# A minibinder against a Pseudonocardia RRQRL motif-containing zinc-binding protein

Target sequence: MSAPRPAPRSAVRLWDGRMWPCAGRYAGVPVFRYGWAPSGLFTVRQLAALGLRPAGQDVAGWLVWGPANRPRWAYLFRLDLAAPKRPMTRARWVAIERCNAAQRICPSCGEDAGYRIPRSLGECTECAESTRGPRYAADGEEWAA

Starting binder sequence: SLTVDEAMREIVRQFREEAERQGFPPEVIERHAAAIARMRELRSRVADFLREGYSEEEEEEYIRNLVEHFIEKARLAQ

The predicted pose of the binder on its target:
């Protein structure tokens, strides 16, 4: 029992089965304009306000706003895959720093992101949001890399 | 299948019905319903969705999910 057609540009079926409008896709990931992110998807800042972190999950969506010639964007992550922020003891910090610090260091800004840099991004979300992202595409066109 | 106008009216109708059930004041209901009814971006997305030939069940799911979205936005605005 297959879907009658490939995933349409104007809607996406979310992880929980919801049919929801989207503005297109970038690298196979749905793009949502400002105000249209489905419930359960949050930016890093929104997760942080809830005491949560993305926990190494891949990007679940892109939030886009701003004028077409200078778009702004942010990554969206699933709430149900997020994890509580961990208290950082000195002993734990030293052990983690020695073993995994490079995986958290953003190569663009050199800061410890506090989470593992997703392989799909190659930089922390703040750098990616400030300097890179999908170009705005009208009518749900696939976004440029 | 629905026309764009029919789908927009159904979204607004379902929003009113659910907002009344949840006890929103009538003036709040009508303010949000009017905003939904005139939302050009919503209308454009509904038109795109209907053009792509989804099933009636998928159309019902789409409308229901939008109504839940607008209900939650209205709740947070209170």
């Amino acid at each position: 029992m297959s879907a009658p057609r490939p995933a349409p540009r104007s809607a996406v079926r979310l992880w929980d089965g919801r049919m929801w409008p989207c503005a297109g896709r970038y690298a196979g990931v749905p793009v949502f304009r400002y105000g249209w992110a489905p419930s359960g998807l949050f930016t890093v800042r929104q997760l942080a306000a809830l005491g949560l972190r993305p926990a190494g999950q891949d990007v679940a969506g892109w939030l886009v706003w701003g004028p077409a010639n200078r778009p702004r964007w942010a990554y969206l992550f699933r709430l149900d895959l997020a994890a509580p922020k961990r208290p950082m003891t000195r002993a734990r910090w030293v052990a983690i720093e020695r073993c995994n610090a490079a995986q958290r260091i953003c190569p663009s800004c050199g800061e410890d992101a506090g989470y593992r840099i997703p392989r799909s991004l190659g930089e922390c979300t703040e750098c990616a949001e400030s300097t890179r992202g999908p170009r705005y595409a009208a009518d749900g066109e696939e976004w440029a890399a | 299948s629905l026309t764009v106008d029919e789908a927009m009216r159904e979204i607004v109708r379902q929003f009113r019905e659910e907002a009344e059930r949840q006890g929103f004041p009538p003036e709040v209901i009508e303010r949000h319903a009017a905003a939904i009814a005139r939302m050009r971006e919503l209308r454009s997305r509904v038109a795109d969705f209907l053009r792509e030939g989804y099933s009636e069940e998928e159309e019902e799911e789409y409308i229901r999910n939008l109504v839940e979205h607008f209900i939650e936005k209205a709740r947070l605005a209170q």

The site comprised target strand residues, including Ala11, Arg13, Met19, Trp20, Pro21 and Arg33, and nearby loops bearing Arg5, Pro8, Arg9, Ser10 and Trp36. The 78-residue binder faced it mainly with helices 3 and 4 and the loop between them. All structures and binding outcomes here were predicted from models of the interface, and none was measured. Each variant was compared with the parent sequence, meaning the best design up to that point.

## The middle of helix 3

The first variant had alanine in place of binder Phe49, which had rested against target Ala11. With this replacement, binding was predicted to weaken. The complex could not be modelled reliably, so a need for the ring's bulk was only a tentative inference.

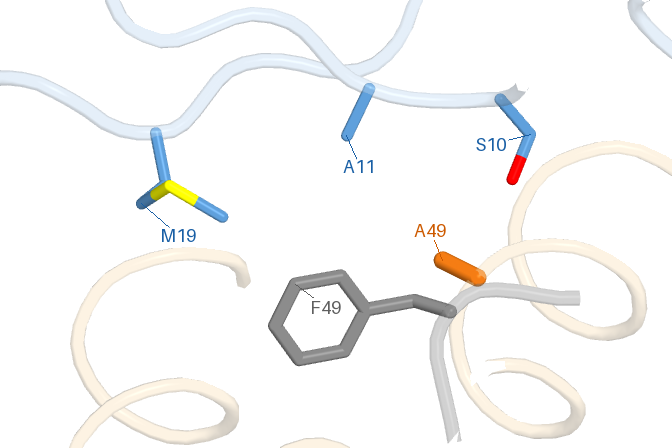
Alanine (orange) in place of binder Phe49 (gray), with target Ser10, Ala11 and Met19 (blue). Here and below, any dashes link polar atoms that lie close in one sampled model; the text counts only contacts that most of the models share.

Next came phenylalanine in place of binder Arg45, which had touched target Pro21 and Ala23, hydrogen-bonded to the backbone of target Cys22 and sat near target Arg33. This binder was a far stronger predicted hit than the parent sequence. The ring lay against target Pro21 and Trp36, probably suiting that nonpolar surface while removing repulsion between the arginines. Phe45 was carried forward.

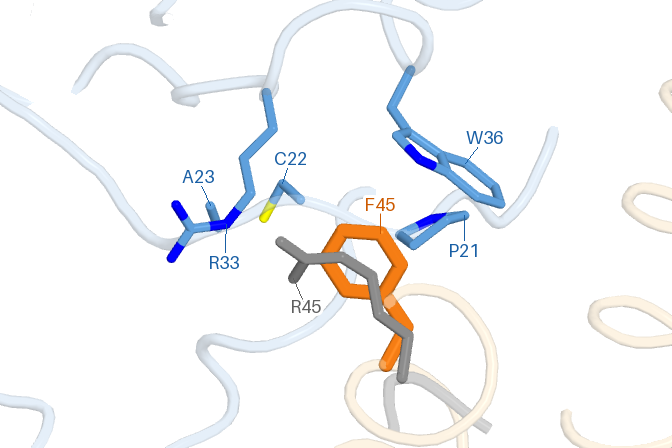
Phenylalanine in place of binder Arg45, with target Pro21, Cys22, Ala23, Arg33 and Trp36.

## Helix 4 and the connecting loop

Phenylalanine was tried in place of binder Glu61, which had formed a salt bridge with target Arg13. For this binder, the replacement was expected to hinder binding severely. No dependable arrangement of the chains emerged, but the ring may have been too bulky for the position.

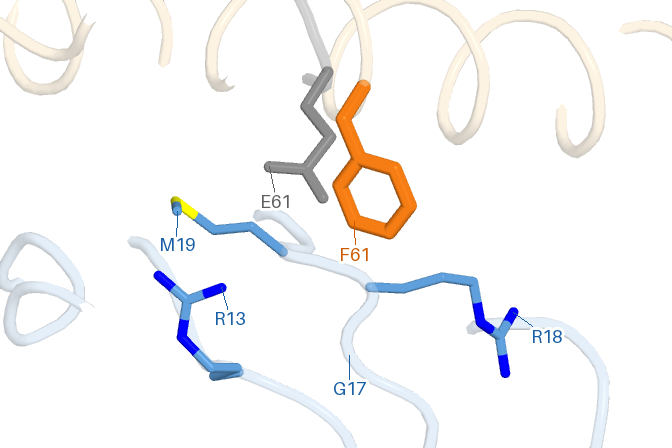
Phenylalanine in place of binder Glu61, with target Arg13, Gly17, Arg18 and Met19.

Another variant put lysine in place of binder Tyr54, a loop residue that had leaned on target Met19. With lysine introduced, computed binding weakened. It only grazed that methionine, the binder shifted, and binder Glu52 lost its contact with target Arg9 and its hydrogen bond to the target Ser10 backbone. A flexible, charged chain was probably a poor substitute for the ring.

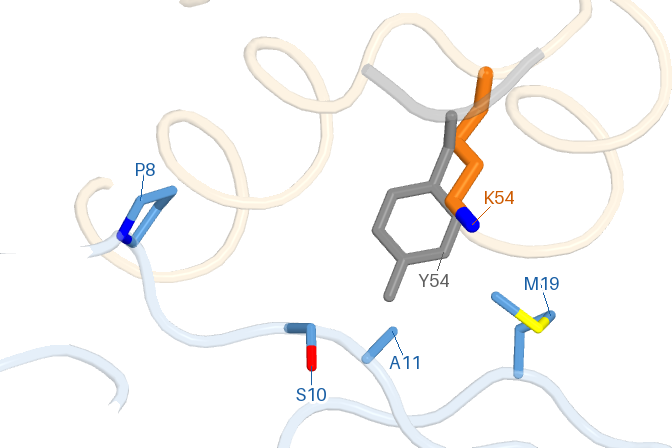
Lysine in place of binder Tyr54, with target Pro8, Ser10, Ala11 and Met19.

## The nonpolar face of helix 3

Valine went in place of binder Phe45, which had spanned target Pro21 and Trp36. The resulting binder was a weaker predicted hit than the parent sequence. Valine reached only the proline, the binder moved, and binder Met39 also left target Trp36. Position 45 seemed to need length as well as nonpolar character.

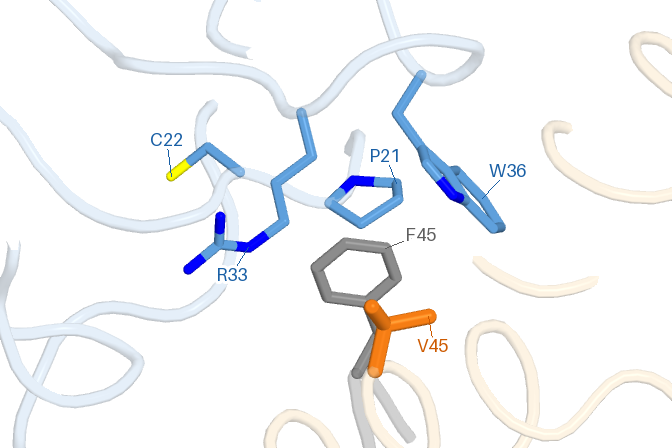
Valine in place of binder Phe45, with target Pro21, Cys22, Arg33 and Trp36.

Asparagine was tested in place of binder Phe49, which by now touched target Ala11 and Met19 and made a backbone hydrogen bond to target Ser10. In the model, this hindered binding greatly. Asparagine scarcely met either nonpolar residue, and in the shifted complex binder Phe45 moved toward them and away from target Trp36. Together with the alanine variant, this suggested that the spot needed a large hydrophobic group.

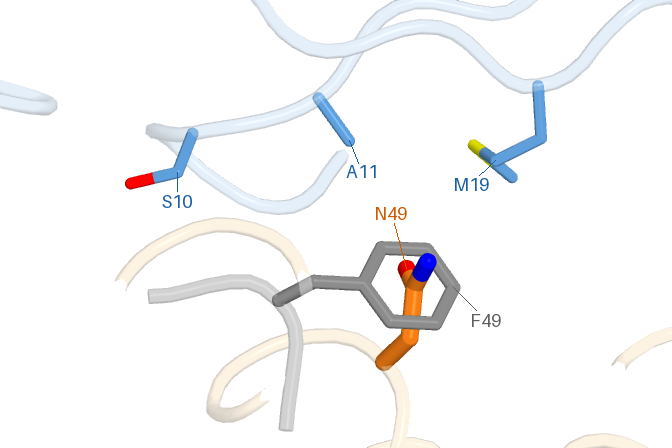
Asparagine in place of binder Phe49, with target Ser10, Ala11 and Met19.

## Around target Trp20 and Trp36

One variant carried isoleucine in place of binder His69, which had lain against target Trp20. Once this was introduced, binding was predicted to weaken sharply. The model gave no trustworthy placement, though a flat ring may fit against tryptophan better than a branched chain does.

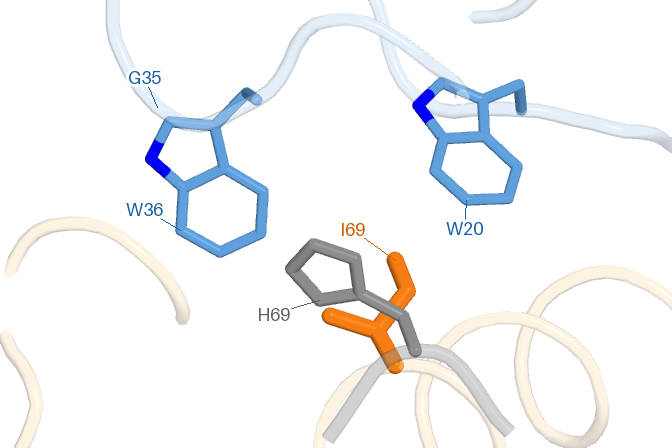
Isoleucine in place of binder His69, with target Trp20, Gly35 and Trp36.

Tyrosine was put in place of binder Phe70, which in the parent sequence contacted target Trp36. This binder was a far weaker computed hit. Tyrosine hardly reached the tryptophan, and binder Met39 lost contact with it too. The added hydroxyl may have been hard to accommodate in this nonpolar cluster.

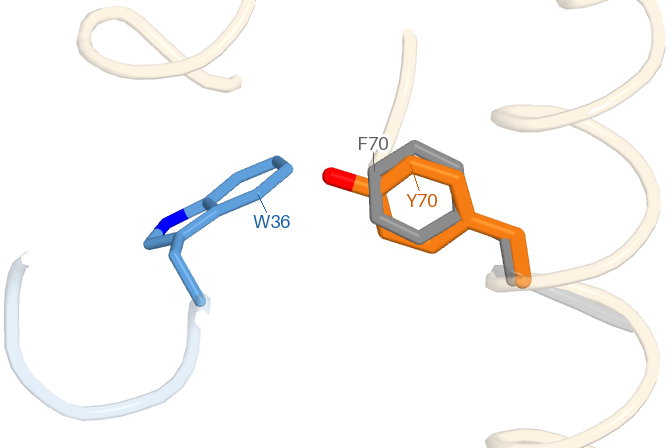
Tyrosine in place of binder Phe70, with target Trp36.

Tyrosine was also tried in place of binder Leu42, another neighbor of target Trp36. For this binder, it was expected to hinder binding greatly. The docking was too uncertain to interpret, leaving crowding by the larger ring as only a possibility.

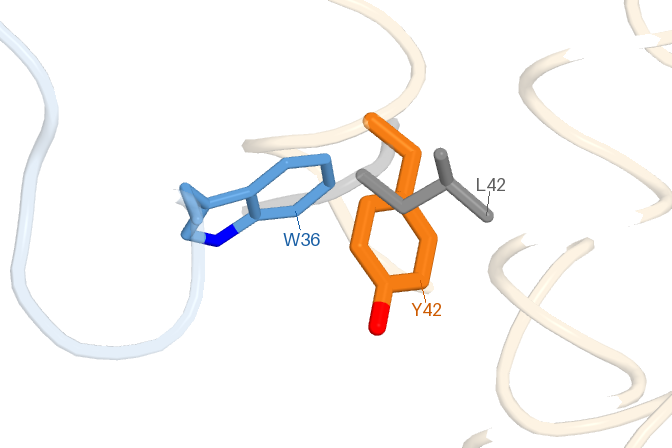
Tyrosine in place of binder Leu42, with target Trp36.

## The central strand and its flanks

The next variant had valine in place of binder Tyr62, which had covered target Met19, Trp20 and Pro21. With valine introduced, predicted binding weakened. It merely brushed the methionine, and the binder slid, separating binder Phe45 from target Trp36 and binder Phe49 from target Ala11. Valine was probably too short to fill this central space.

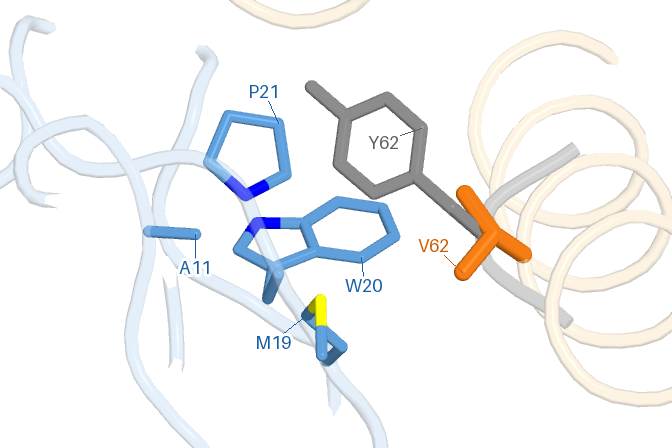
Valine in place of binder Tyr62, with target Ala11, Met19, Trp20 and Pro21.

Lysine went in place of binder Glu41, which had touched and hydrogen-bonded to target Trp36. The binder with lysine was a weaker modelled hit than the parent sequence. It kept the contact without the hydrogen bond and also lay against target Arg33. Both the missing bond and the neighboring positive charges could have contributed.

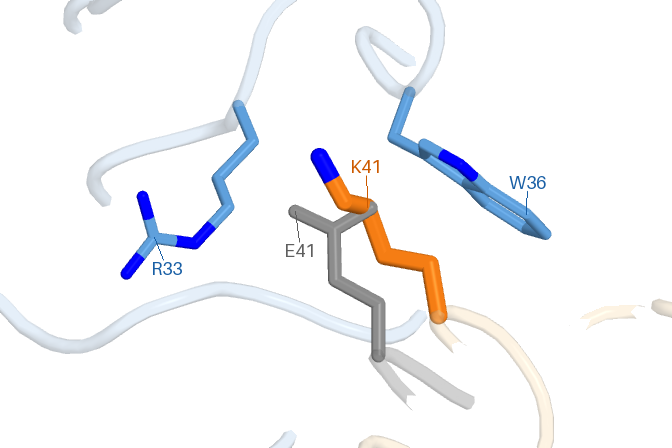
Lysine in place of binder Glu41, with target Arg33 and Trp36.

Leucine was tested in place of binder Tyr54, the loop's contact with target Met19. This replacement was predicted to hinder binding severely. Leucine met target Arg5 and Pro8 instead, and binder Glu52 stopped resting against target Arg9 and Ser10. A new salt bridge between binder Glu58 and target Arg5 did not compensate. As with lysine, losing the ring apparently disturbed the loop's fit.

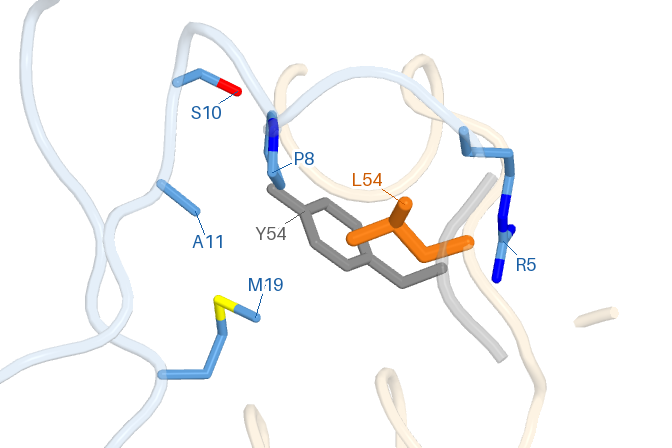
Leucine in place of binder Tyr54, with target Arg5, Pro8, Ser10, Ala11 and Met19.

## The later turns of helix 4

Valine was put in place of binder Leu66, which had sat against target Trp20 and Pro21. With this replacement, computed binding fell steeply. Valine retained only the proline contact, while binder Met39 left target Trp36 and binder Glu52 loosened from target Arg9 and Ser10. The shorter side chain probably left a gap beside target Trp20.

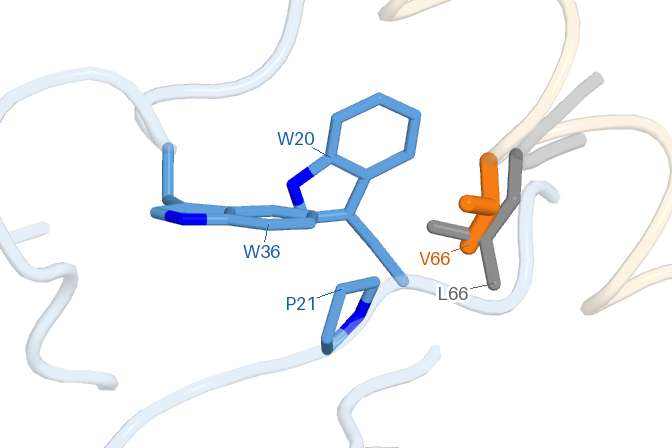
Valine in place of binder Leu66, with target Trp20, Pro21 and Trp36.

Alanine then went in place of binder Phe70, which had bordered target Trp36. This binder was a weaker predicted hit than the parent sequence. Alanine made no lasting target contact, binder His69 picked up target Trp36, and binder Leu66 lost target Trp20. The penalty was smaller than with tyrosine, perhaps because neighbors could adjust to a gap more easily than to a hydroxyl.

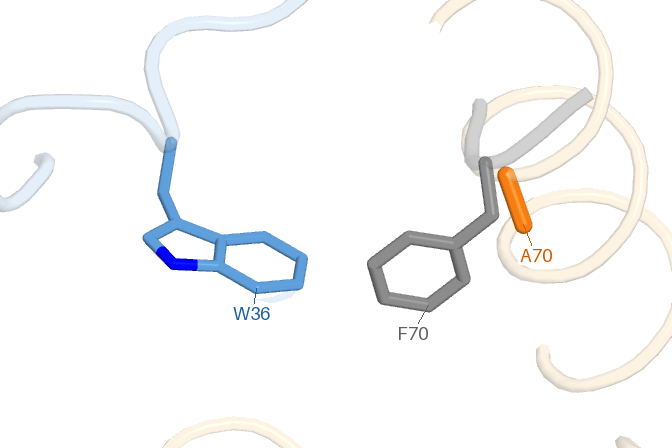
Alanine in place of binder Phe70, with target Trp36.

## Beside target Met19 and Pro21

Phenylalanine was tried in place of binder Tyr62, which had lain across target Met19, Trp20 and Pro21. Removing the hydroxyl hindered binding in the model. The ring kept the methionine and proline but lost the tryptophan, and binder Phe49 lost its backbone hydrogen bond to target Ser10. The hydroxyl may have helped seat the ring, although it had no identified hydrogen bond to the target.

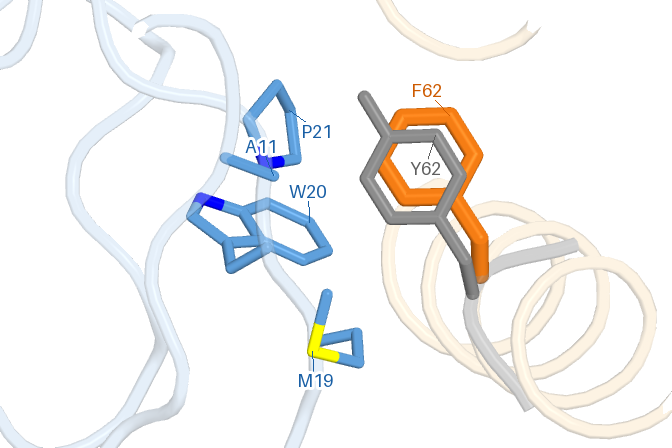
Phenylalanine in place of binder Tyr62, with target Ala11, Met19, Trp20 and Pro21.

Another variant had methionine in place of binder Phe45, which had bridged target Pro21 and Trp36. With methionine introduced, binding was predicted to improve. It kept both contacts and binder Tyr54 gained target Pro8, though binder Leu42 left target Trp36 and binder Phe49 lost its bond to target Ser10. Methionine has the reach that valine lacks and may have settled more easily than a rigid ring. Met45 entered the parent sequence.

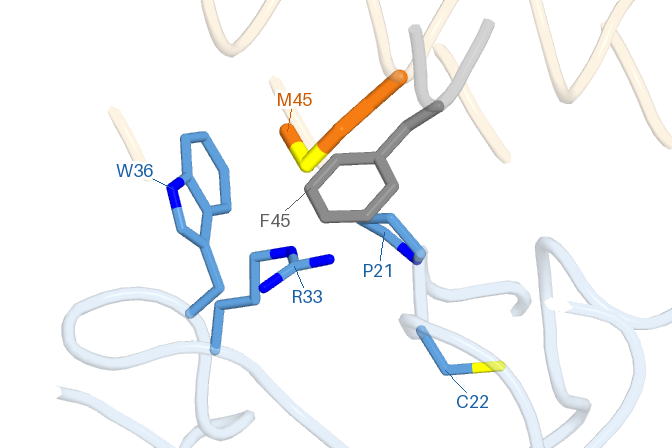
Methionine in place of binder Phe45, with target Pro21, Cys22, Arg33 and Trp36.

With Met45 present, phenylalanine was retested in place of binder Tyr62, which now touched target Met19 and Pro21. This binder was a weaker computed hit than the new parent sequence. Phenylalanine touched the same residues, so the contacts did not explain the repeated preference for tyrosine.

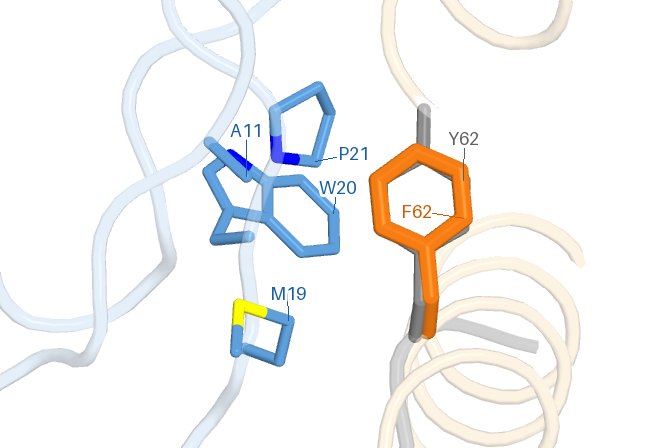
Phenylalanine in place of binder Tyr62 in the Met45 design, with target Ala11, Met19, Trp20 and Pro21.

Serine was put in place of binder Glu61, the salt-bridge partner of target Arg13. For this binder, the replacement was expected to help binding. Serine touched target Met19 and hydrogen-bonded to its backbone, binder Glu57 took over the salt bridge, and binder Tyr62 traded target Met19 for target Ala11. A small polar group probably fitted close to the strand where phenylalanine could not. Ser61 was carried forward.

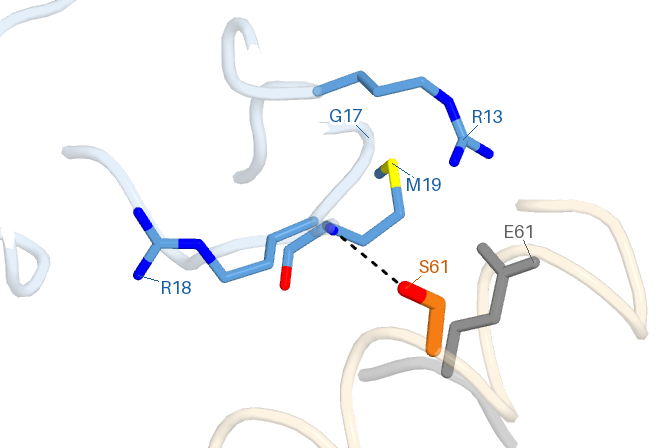
Serine in place of binder Glu61, with target Arg13, Gly17, Arg18 and Met19.

Lysine was tried in place of binder Tyr62, which at this stage contacted target Ala11, Trp20 and Pro21. With lysine introduced, binding was predicted to weaken drastically. No reliable complex was obtained, but burying a charge on this nonpolar patch would plausibly be costly.

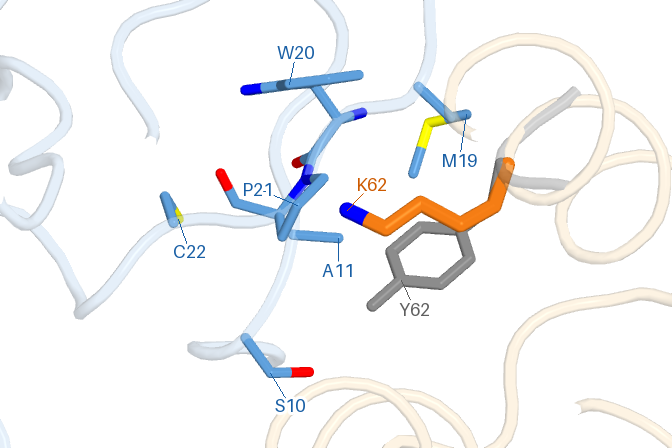
Lysine in place of binder Tyr62, overlaid on the parent sequence's pose, with target Ser10, Ala11, Met19, Trp20, Pro21 and Cys22.

## The whole interface

The best design overall had methionine in place of Arg45 and serine in place of Glu61. It was predicted to bind far better than the starting binder, with a confidently modelled interface.

Final binder sequence: SLTVDEAMREIVRQFREEAERQGFPPEVIERHAAAIARMRELRSMVADFLREGYSEEEEESYIRNLVEHFIEKARLAQ

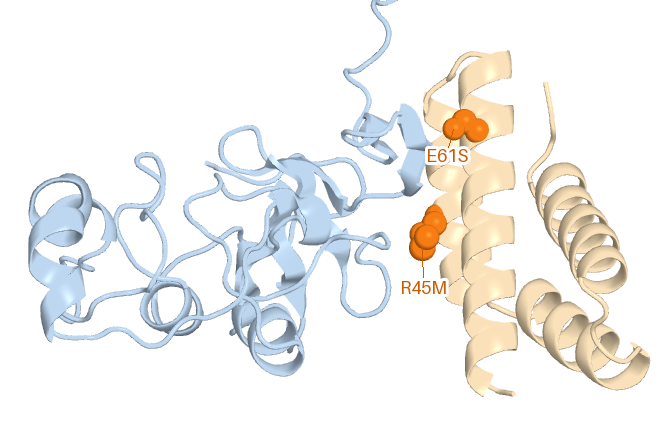
The final complex, with the target pale blue, the binder pale orange and the side chains that differ from the start as orange spheres.

The predictions favored close nonpolar coverage of target Ala11, Met19, Trp20, Pro21 and Trp36. Binder position 45 did best with a long, uncharged side chain between the proline and Trp36, with methionine ahead of phenylalanine and both preferable to arginine or valine. Binder Phe49, Tyr54, Tyr62, His69 and Phe70 all outperformed their tested replacements, as did binder Leu42 and Leu66.

At the margins, the models favored polar groups with suitable partners: binder Glu41 bonding to target Trp36, and a small serine at binder position 61 bonding to the target Met19 backbone while binder Glu57 paired with target Arg13. They argued against positive charge near target Arg33, lysine at binder positions 54 and 62, shortening the central hydrophobic side chains, larger rings at binder positions 42 and 61, and adding a hydroxyl to binder Phe70 or removing the one on binder Tyr62.